Biochemist: A phenylalanine on a target loop sits where the antibody's heavy and light chains meet. The target is a GIY-YIG domain-containing protein: MHYVYLIKSIHFPEIFYVGYTTNLEQRLKTHNKGGSTFTQEFRPWEPVVILCFADEKKAKEFEGYLKTQSGRAFAKKRFW

The binder is an antibody Fv, starting from these sequences: VH: QVQLQQSGPRLVRPSQTLSLTCAISGDSVTNRLASWSWIRQSPSRGLEWLGRTLYKSSWINKYAVSVESRITVNPDTSRNQFTLQLNSVTPEDTALYYCARIKRGQDSGKPSVYWGQGTLVTVSS VL: QSALTQPASVSGSPGQSITISCTGTSSIDLEDLFVHWYQQHPDKAPKVLLYEDDNRRSGVSSRFSGSKSGNTASLTISGLQAEDQADYHCQSYDDDIGAVFGGGTKLTVL

Predicted structure:
């Protein structure tokens, strides 16, 4: 299965991350255990929305959409 | 656009303190979405992260274990810059030194890294 | 040695695909950490190519892709072009050690 996930920083609730994975449990663990050079200071993260897709192409297209200006506006309006 | 302009000496004698400055334009050193790093590169060791400072409600520093006894990274809000001090240098500290801004977008996962122009520092008597 | 292991060099002909590996050592296990990839042309600072295992930085060609399995991350370049000739660095972050880089891989396009 193909997941598009939206997580937010617990301590910085205006900070969100949109990602794609086929292994949701491991990916969320990575965000909170090691973090990224770019996101480590915003740990811990918690899920806001998790979307499961059967189709890889559709999942990646939706992730890409959420990272556009119009997709961000949609997500702020409908998911947060 | 963000620019990082480095300055400092290119030659330092062993046992002295290496001091480099990174002046920031197009952003603030107090930007809560950014961290301000020093990274060096040499043929024998490749890229090495040395440390960084960042601002939240106060200044928070982290340094690489290999240099933590000798390094200080200092922000300067009045001049909008940050500095590297590396004490007790040896010829093994000879490298191309970069400052960098590492940033995550406030409402996106679009990270950016802006690098200074680099300063080749030679440690030799 | 570096906390991350990369081959020193790789080569390929235009149009081919190549893969550069990045493997954690005894002090770093990449399974639970993100890996980032930087491209560095001669006399220039590195630039982010891929971040967090498999995300392309804006403006990076889809010919570049990343993956990670267990303790090994991989950068794959398909449709090799002359401008891809550069040094490639992997990088991860560990709470105890800080940011760590691989030794770098020189890619030669024949």
């Amino acid at each position: 299965m193909h997941y598009v996930y939206l997580i937010k920083s617990i301590h910085f609730p205006e900070i969100f991350y949109v990602g794609y994975t086929t292994n949701l449990e491991q990916r969320l663990k990575t965000h909170n255990k090691g973090g990224s050079t770019f996101t480590q200071e915003f740990r811990p993260w918690e899920p806001v929305v998790i979307l499961c897709f059967a189709d890889e192409k559709k999942a990646k297209e939706f992730e890409g959409y959420l990272k556009t200006q119009s997709g961000r506006a949609f997500a702020k309006k409908r998911f947060w | 656009q963000v620019q990082l302009q480095q300055s400092g000496p290119r030659l330092v004698r062993p046992s002295q303190t290496l001091s480099l400055t990174c002046a920031i334009s197009g952003d603030s050193v107090t930007n809560r979405l950014a961290s301000w790093s020093w990274i060096r590169q040499s043929p024998s060791r490749g890229l090495e992260w040395l440390g960084r400072t960042l601002y939240k409600s106060s200044w928070i520093n982290k340094y690489a274990v290999s240099v933590e006894s000798r390094i200080t990274v200092n922000p300067d809000t009045s001049r909008n810059q940050f500095t590297l001090q590396l004490n007790s240098v040896t010829p093994e500290d000879t490298a191309l030194y970069y400052c960098a801004r590492i940033k995550r977008g406030q409402d996106s996962g679009k990270p950016s890294v802006y690098w200074g122009q680099g300063t080749l520092v030679t440690v030799s008597s | 040695q570096s906390a991350l292991t990369q081959p020193a060099s790789v080569s390929g002909s235009p149009g081919q695909s190549i893969t550069i590996s990045c493997t954690g050592t005894s002090s770093i296990d990449l399974e639970d950490l993100f890996v980032h990839w930087y491209q560095q042309h001669p006399d220039k600072a590195p630039k982010v190519l891929l971040y967090e295992d498999d995300n392309r930085r804006s403006g990076v060609s889809s010919r570049f892709s990343g993956s990670k399995s267990g303790n090994t991350a991989s950068l794959t370049i398909s449709g090799l072009q002359a401008e891809d000739q550069a040094d490639y660095h992997c990088q991860s972050y560990d709470d105890d050690i800080g940011a760590v880089f691989g030794g770098g891989t020189k890619l030669t396009v024949l």

How should I read the comparisons?

Structural biologist: Every structure and change in binding here is a model's prediction, not an observation. Numbering is sequential along each chain rather than by an antibody scheme, and residues marked heavy or light belong to the binder.

Biochemist: The first step is heavy p.Arg104Leu / light p.Ala99Met. Heavy Arg104, in CDR-H3, hydrogen-bonds to the backbone of target Phe16 and rests against Phe38, Thr39 and Phe42. Light Ala99, in CDR-L3, has no lasting contact. What happens?

Structural biologist: The pair ranks better than the start and becomes the running best. The leucine gives up the hydrogen bond, keeps the packing and adds target Tyr17, while the methionine reaches target Thr37. A nonpolar side chain plausibly suits this aromatic patch, but neither replacement can take the credit alone.

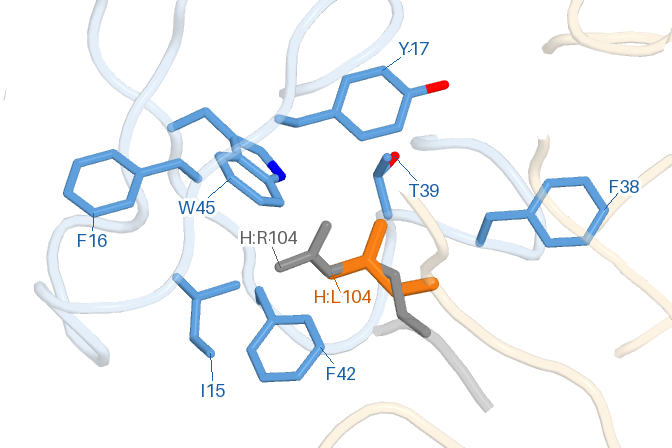
Heavy p.Arg104Leu near target Tyr17, Phe38 and Phe42, with the old side chain gray, the new one orange and target residues blue. The close-ups each come from a single predicted structure, whose polar contacts are dashed; the text counts only contacts that most of the models share.

Biochemist: What about light p.Tyr93Lys? That CDR-L3 tyrosine lies against target Gln40 and hydrogen-bonds to it.

Structural biologist: This variant is less likely to bind, by the model, and is set aside. The lysine still touches target Gln40 and extends along Gly34, Gly35 and Ser36, hydrogen-bonding to the Gly34 backbone instead. Its positive charge may be unwelcome on a stretch flanked by target Lys33 and Arg43.

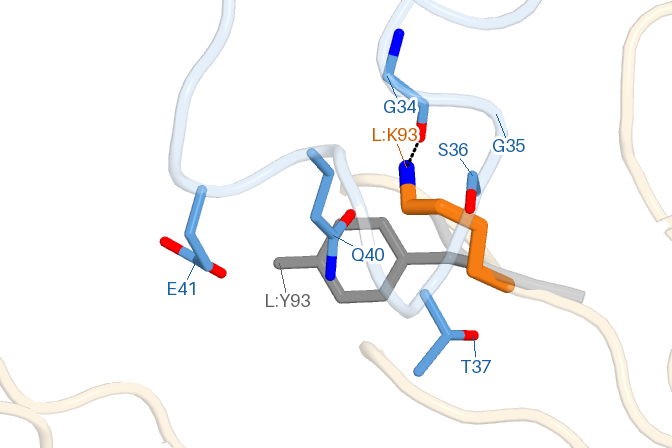
Light p.Tyr93Lys beside target Gly34, Gly35, Ser36 and Gln40.

Biochemist: Next is heavy p.Leu104Asn / light p.Asp54Pro. The leucine sits on the aromatic patch, and the aspartate, in CDR-L2, forms a salt bridge with target Arg27.

Structural biologist: It ranks worse, so the running best stands. The asparagine retains only target Phe42, and the proline just grazes Arg27, although light Asp53 takes up a salt bridge there. A polar amide among aromatic rings could be costly, as could proline's constraint on the loop; this step cannot separate them.

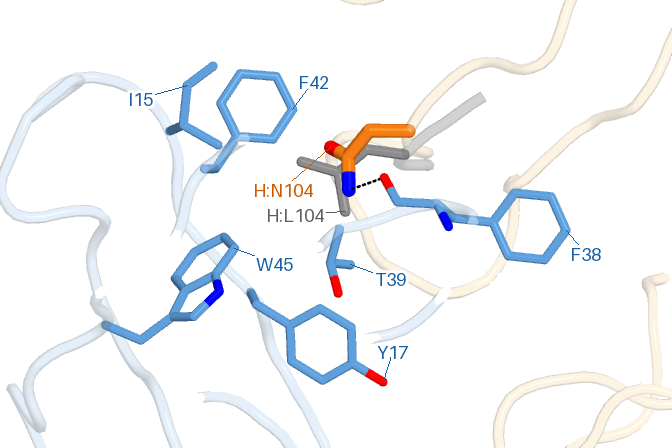
Heavy p.Leu104Asn among target Tyr17, Phe38, Thr39 and Phe42.

Biochemist: And heavy p.Ile60Asp, in CDR-H2? The isoleucine makes no consistent contact with the target.

Structural biologist: That is computed to be favorable and is carried forward. The aspartate lies near target Glu41, a like charge that would ordinarily repel it, so the contacts do not explain the gain.

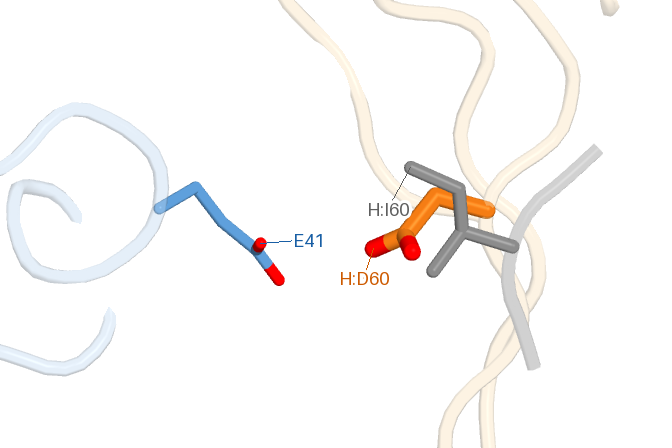
Heavy p.Ile60Asp with target Glu41.

Biochemist: Light p.Leu33Ser changes a CDR-L1 leucine that only brushes target Thr30 and Gly34. How does it compare?

Structural biologist: It ranks about level with the running best, and the leucine stays. The serine settles against target Gly34, and light Asp32 and Phe34 gain backbone hydrogen bonds to target Gly34 and Gly35. Extra hydrogen bonds may bring little when they merely replace bonds to water.

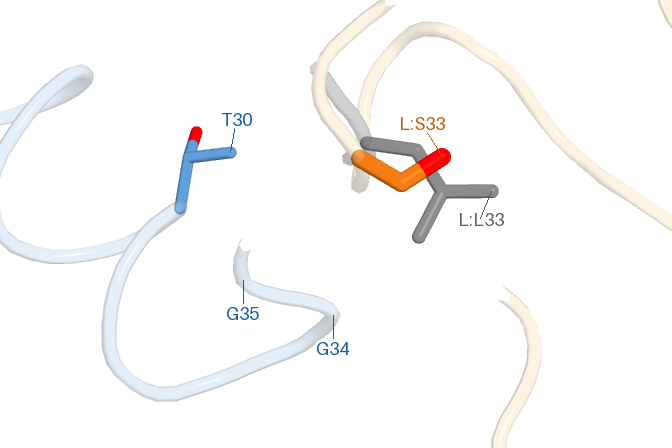
Light p.Leu33Ser near target Thr30, Gly34 and Gly35.

Biochemist: Then comes heavy p.Arg32Tyr, in CDR-H1, where the arginine forms a salt bridge with target Glu14.

Structural biologist: By the model, binding becomes less likely, so the arginine is kept. The tyrosine leans on target Ile15, but the salt bridge goes, as does the packing of heavy Lys56 against target Glu41. The nonpolar contact seems a poor exchange for the charge pair.

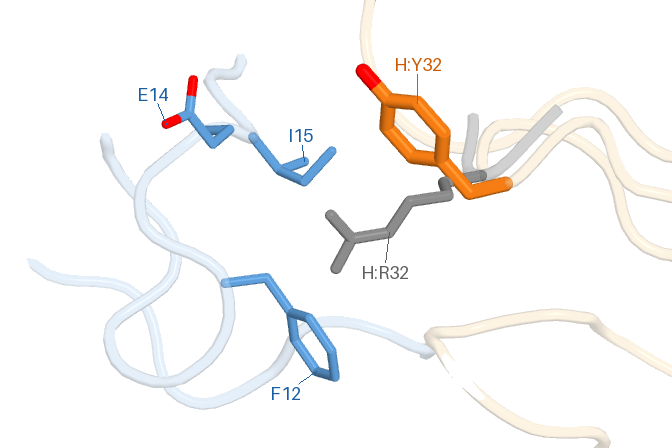
Heavy p.Arg32Tyr beside target Phe12, Glu14 and Ile15.

Biochemist: What of heavy p.Arg52Tyr / light p.Asp32His? The CDR-H2 arginine pairs with the charge of target Glu41, and the CDR-L1 aspartate lies against target Lys33.

Structural biologist: Together they rank worse, and neither is adopted. The tyrosine touches target Glu41 and hydrogen-bonds to it, the histidine stays against Lys33, and heavy Lys56 again loses its packing on target Glu41. Each replacement removes a charge opposite to its partner's, so either could be responsible.

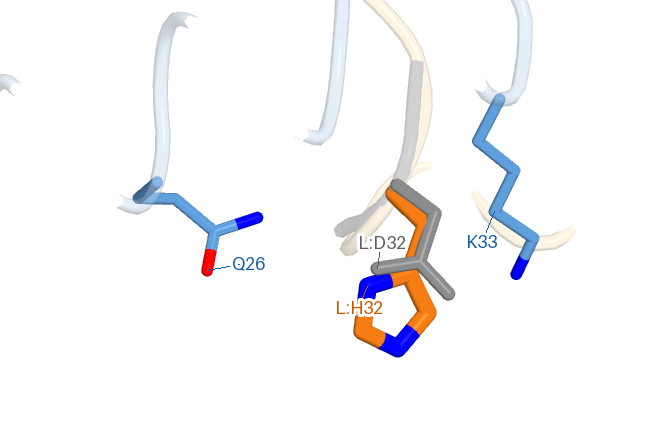
Light p.Asp32His with target Gln26 and Lys33.

Biochemist: Back in CDR-H3, there is heavy p.Lys103Asp / p.Leu104Ala. The lysine hardly reaches target Phe38, while the leucine contacts Tyr17, Phe38, Thr39 and Phe42.

Structural biologist: The model finds this pair more likely to bind, making it the running best. The aspartate only skims target Thr37 and Phe38, the alanine rests on Glu41, and heavy Gln106 gains a hydrogen bond to the backbone of target Val18. A smaller side chain may let the loop settle against that strand, though the charge reversal could matter too.

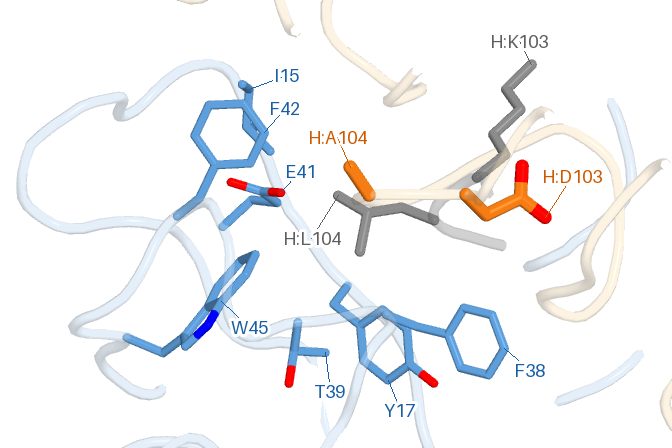
Heavy p.Lys103Asp / p.Leu104Ala near target Tyr17, Phe38, Glu41 and Phe42.

Biochemist: How does heavy p.Pro111Arg fare? This CDR-H3 proline nestles against target Tyr17 and Phe38.

Structural biologist: It is computed to be unfavorable and is dropped. The arginine keeps both contacts and hydrogen-bonds to target Tyr17 and the Val18 backbone, but brings its charge near Lys67. Heavy Gln106 loses its own bond to target Val18, and heavy Val113 comes off target Phe38. Repulsion and crowding probably outweigh the new bonds.

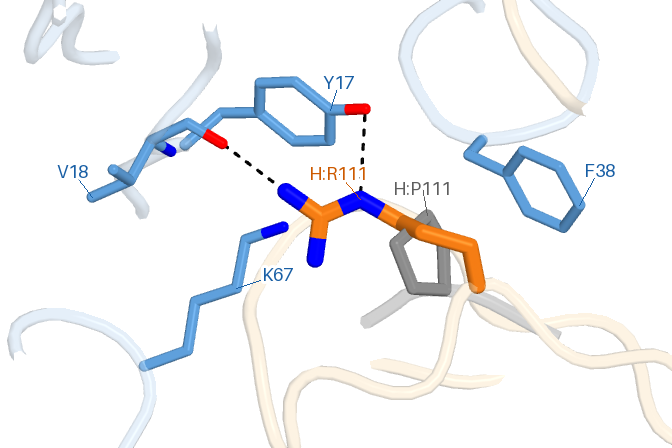
Heavy p.Pro111Arg among target Tyr17, Val18, Phe38 and Lys67.

Biochemist: Now heavy p.Pro111Trp / light p.Asp54Trp, replacing that same proline and the aspartate paired with target Arg27.

Structural biologist: This ranks far worse, leaving the running best in place. Heavy Trp111 contacts target Thr37 instead of Tyr17 and Phe38; heavy Ile102 also leaves target Phe38, and heavy Gln106 loses its backbone bond with target Phe16. Light Trp54 lies against target Arg27, whose salt bridge passes to light Asp53. Bulk may be displacing CDR-H3, but both replacements could contribute.

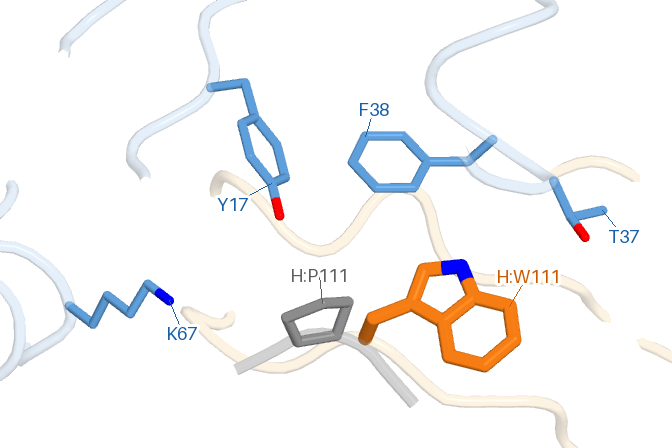
Heavy p.Pro111Trp near target Tyr17, Thr37 and Phe38.

Biochemist: Light p.Glu52Gln is in CDR-L2. The glutamate packs against target Tyr17 and Ser36 and hydrogen-bonds to both, while its backbone bonds to Arg27. What is predicted?

Structural biologist: The variant is far less likely to bind, by the model, so the glutamate remains. Glutamine still hydrogen-bonds to target Tyr17 and Ser36, but loses the packing and the Arg27 bond. Light Y51's neighbouring ring also comes off target Phe38, and heavy Gln106 loses contacts with target Val18 and Arg72. Since the two side chains are similar in size, the negative charge near target Arg27 is probably important.

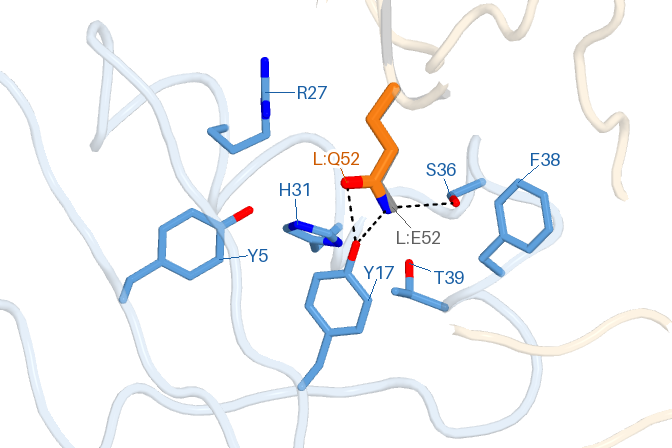
Light p.Glu52Gln among target Tyr17, Arg27, His31 and Ser36.

Biochemist: And heavy p.Lys56Asn? This CDR-H2 lysine lies along target Phe12, Glu41 and Phe42, with a salt bridge to Glu41 and a hydrogen bond to its backbone.

Structural biologist: That is computed to be strongly unfavorable and is not kept. The asparagine touches only target Phe12, and the backbone bond between heavy Gln106 and target Phe16 disappears. Lysine seems to supply both a long hydrocarbon stem for the rings and a charged tip for the acid, and asparagine offers neither.

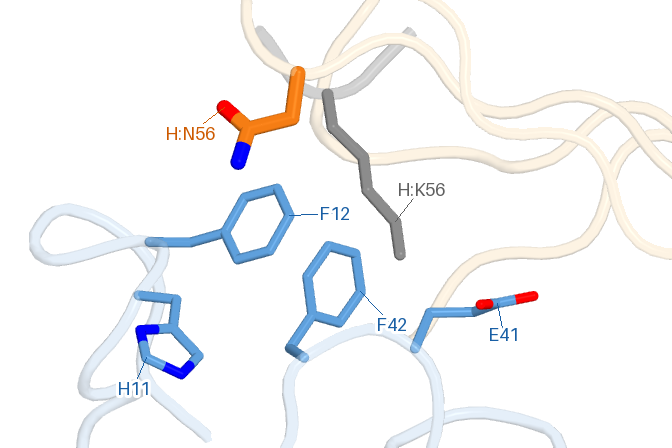
Heavy p.Lys56Asn beside target Phe12, Glu41 and Phe42.

Biochemist: What about heavy p.Asp107Ser, in CDR-H3? The aspartate's backbone hydrogen-bonds to target Arg72.

Structural biologist: It ranks better and becomes the running best. The serine makes only glancing contact with target Lys67 and Arg72, while heavy Gln106 shifts its packing from target Arg72 to Lys67. The loop may sit more comfortably, but the contacts give no clear reason.

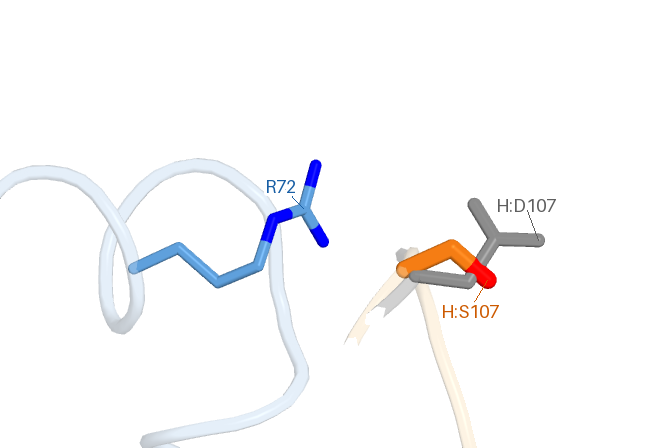
Heavy p.Asp107Ser with target Arg72.

Biochemist: Light p.Tyr93Gly returns to the tyrosine that touches and hydrogen-bonds to target Gln40. Where does it rank?

Structural biologist: About the same, so the tyrosine stays. Glycine scarcely meets the target, but new hydrogen bonds join light His36 to target Thr37 and the backbone of heavy Gly105 to that of target Phe38, perhaps compensating. The ring appears dispensable, suggesting that the earlier lysine suffers more from what it adds than from what it removes.

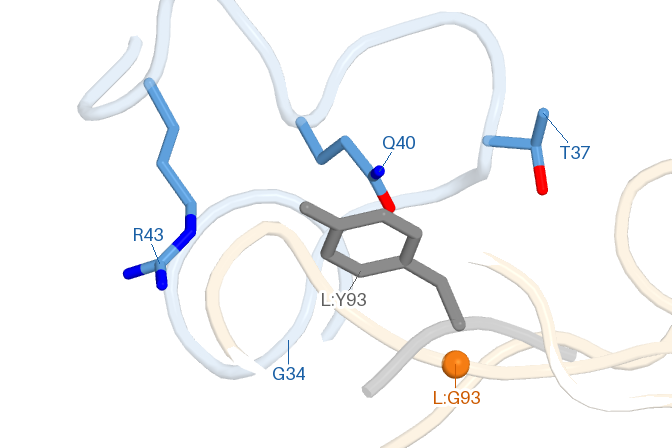
Light p.Tyr93Gly near target Gly34, Thr37 and Gln40.

Biochemist: Next, heavy p.Pro111Tyr, at the proline resting on target Tyr17 and Phe38.

Structural biologist: The design ranks far worse, and the proline is retained. Like tryptophan, tyrosine moves to target Thr37, here with a hydrogen bond. Heavy Ile102 shifts from target Phe38 to Thr37, and heavy Ala104 from target Glu41 and Phe42 to Phe38. With no accompanying replacement, this supports the inference that a large ring here disturbs the loop's fit.

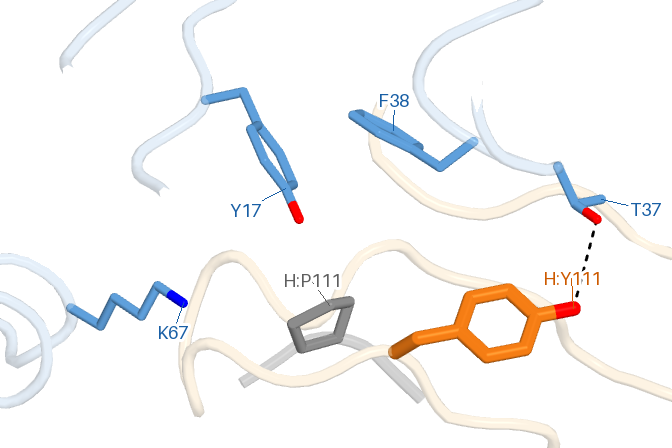
Heavy p.Pro111Tyr among target Tyr17, Thr37, Phe38 and Lys67.

Biochemist: And light p.Asp95Tyr? That CDR-L3 aspartate forms a salt bridge with target Arg43.

Structural biologist: Binding is less likely, by the model, so the aspartate stays. The tyrosine lies against target Arg43 without balancing its charge, and light Leu33 and His36 lose their packing on target Gly34 and Ser36, respectively. The missing salt bridge is the likeliest cause.

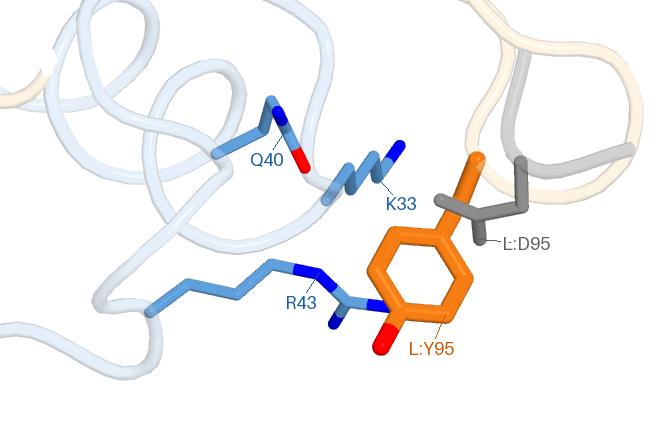
Light p.Asp95Tyr beside target Lys33, Gln40 and Arg43.

Biochemist: Which design is best overall?

Structural biologist: The one carrying heavy p.Ile60Asp / p.Lys103Asp / p.Arg104Ala / p.Asp107Ser and light p.Ala99Met. It ranks far better than the start, and its interface is predicted with confidence. Its sequences are: VH: QVQLQQSGPRLVRPSQTLSLTCAISGDSVTNRLASWSWIRQSPSRGLEWLGRTLYKSSWDNKYAVSVESRITVNPDTSRNQFTLQLNSVTPEDTALYYCARIDAGQSSGKPSVYWGQGTLVTVSS VL: QSALTQPASVSGSPGQSITISCTGTSSIDLEDLFVHWYQQHPDKAPKVLLYEDDNRRSGVSSRFSGSKSGNTASLTISGLQAEDQADYHCQSYDDDIGMVFGGGTKLTVL

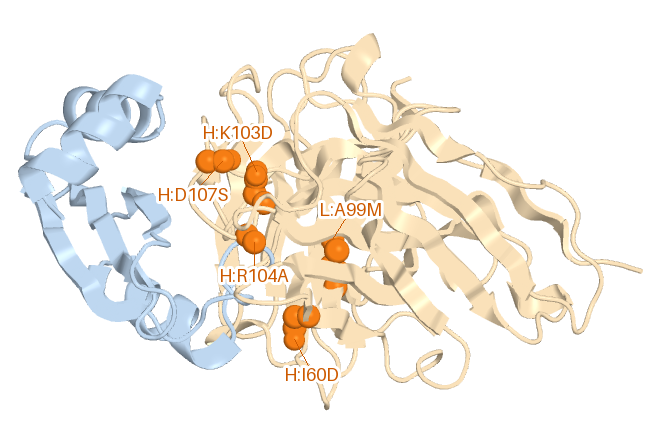
The whole final complex, with the target pale blue, the binder pale orange and side chains that differ from the start as orange spheres.

Biochemist: So what does this target want from a binder?

Structural biologist: The predictions favor a snug fit around target Phe38, provided by heavy Ile102, Pro111 and Val113 with light His36 and Tyr51. They favor compact proline at heavy 111 and a CDR-H3 that lets heavy Gln106 bond to the target strand at Phe16 and Val18. Alanine at heavy 104 with aspartate at 103, and methionine at light 99, are supported only through paired replacements. Heavy Asp60 and Ser107 each improve the ranking for unclear reasons.

Around that core, the predictions favor complementary charges: heavy Lys56 and Arg32 for target Glu41 and Glu14, light Asp95 for target Arg43, and light Glu52 beside target Tyr17, Arg27 and Ser36. Heavy Arg52 and light Asp32 and Asp54 fit that pattern, though none is tested alone. Light 33 tolerates serine, and light 93 glycine. The changes to avoid, by the model, are bulky side chains at heavy 111, lysine at light 93, and neutral substitutes for those charged partners, above all at heavy 56 and light 52.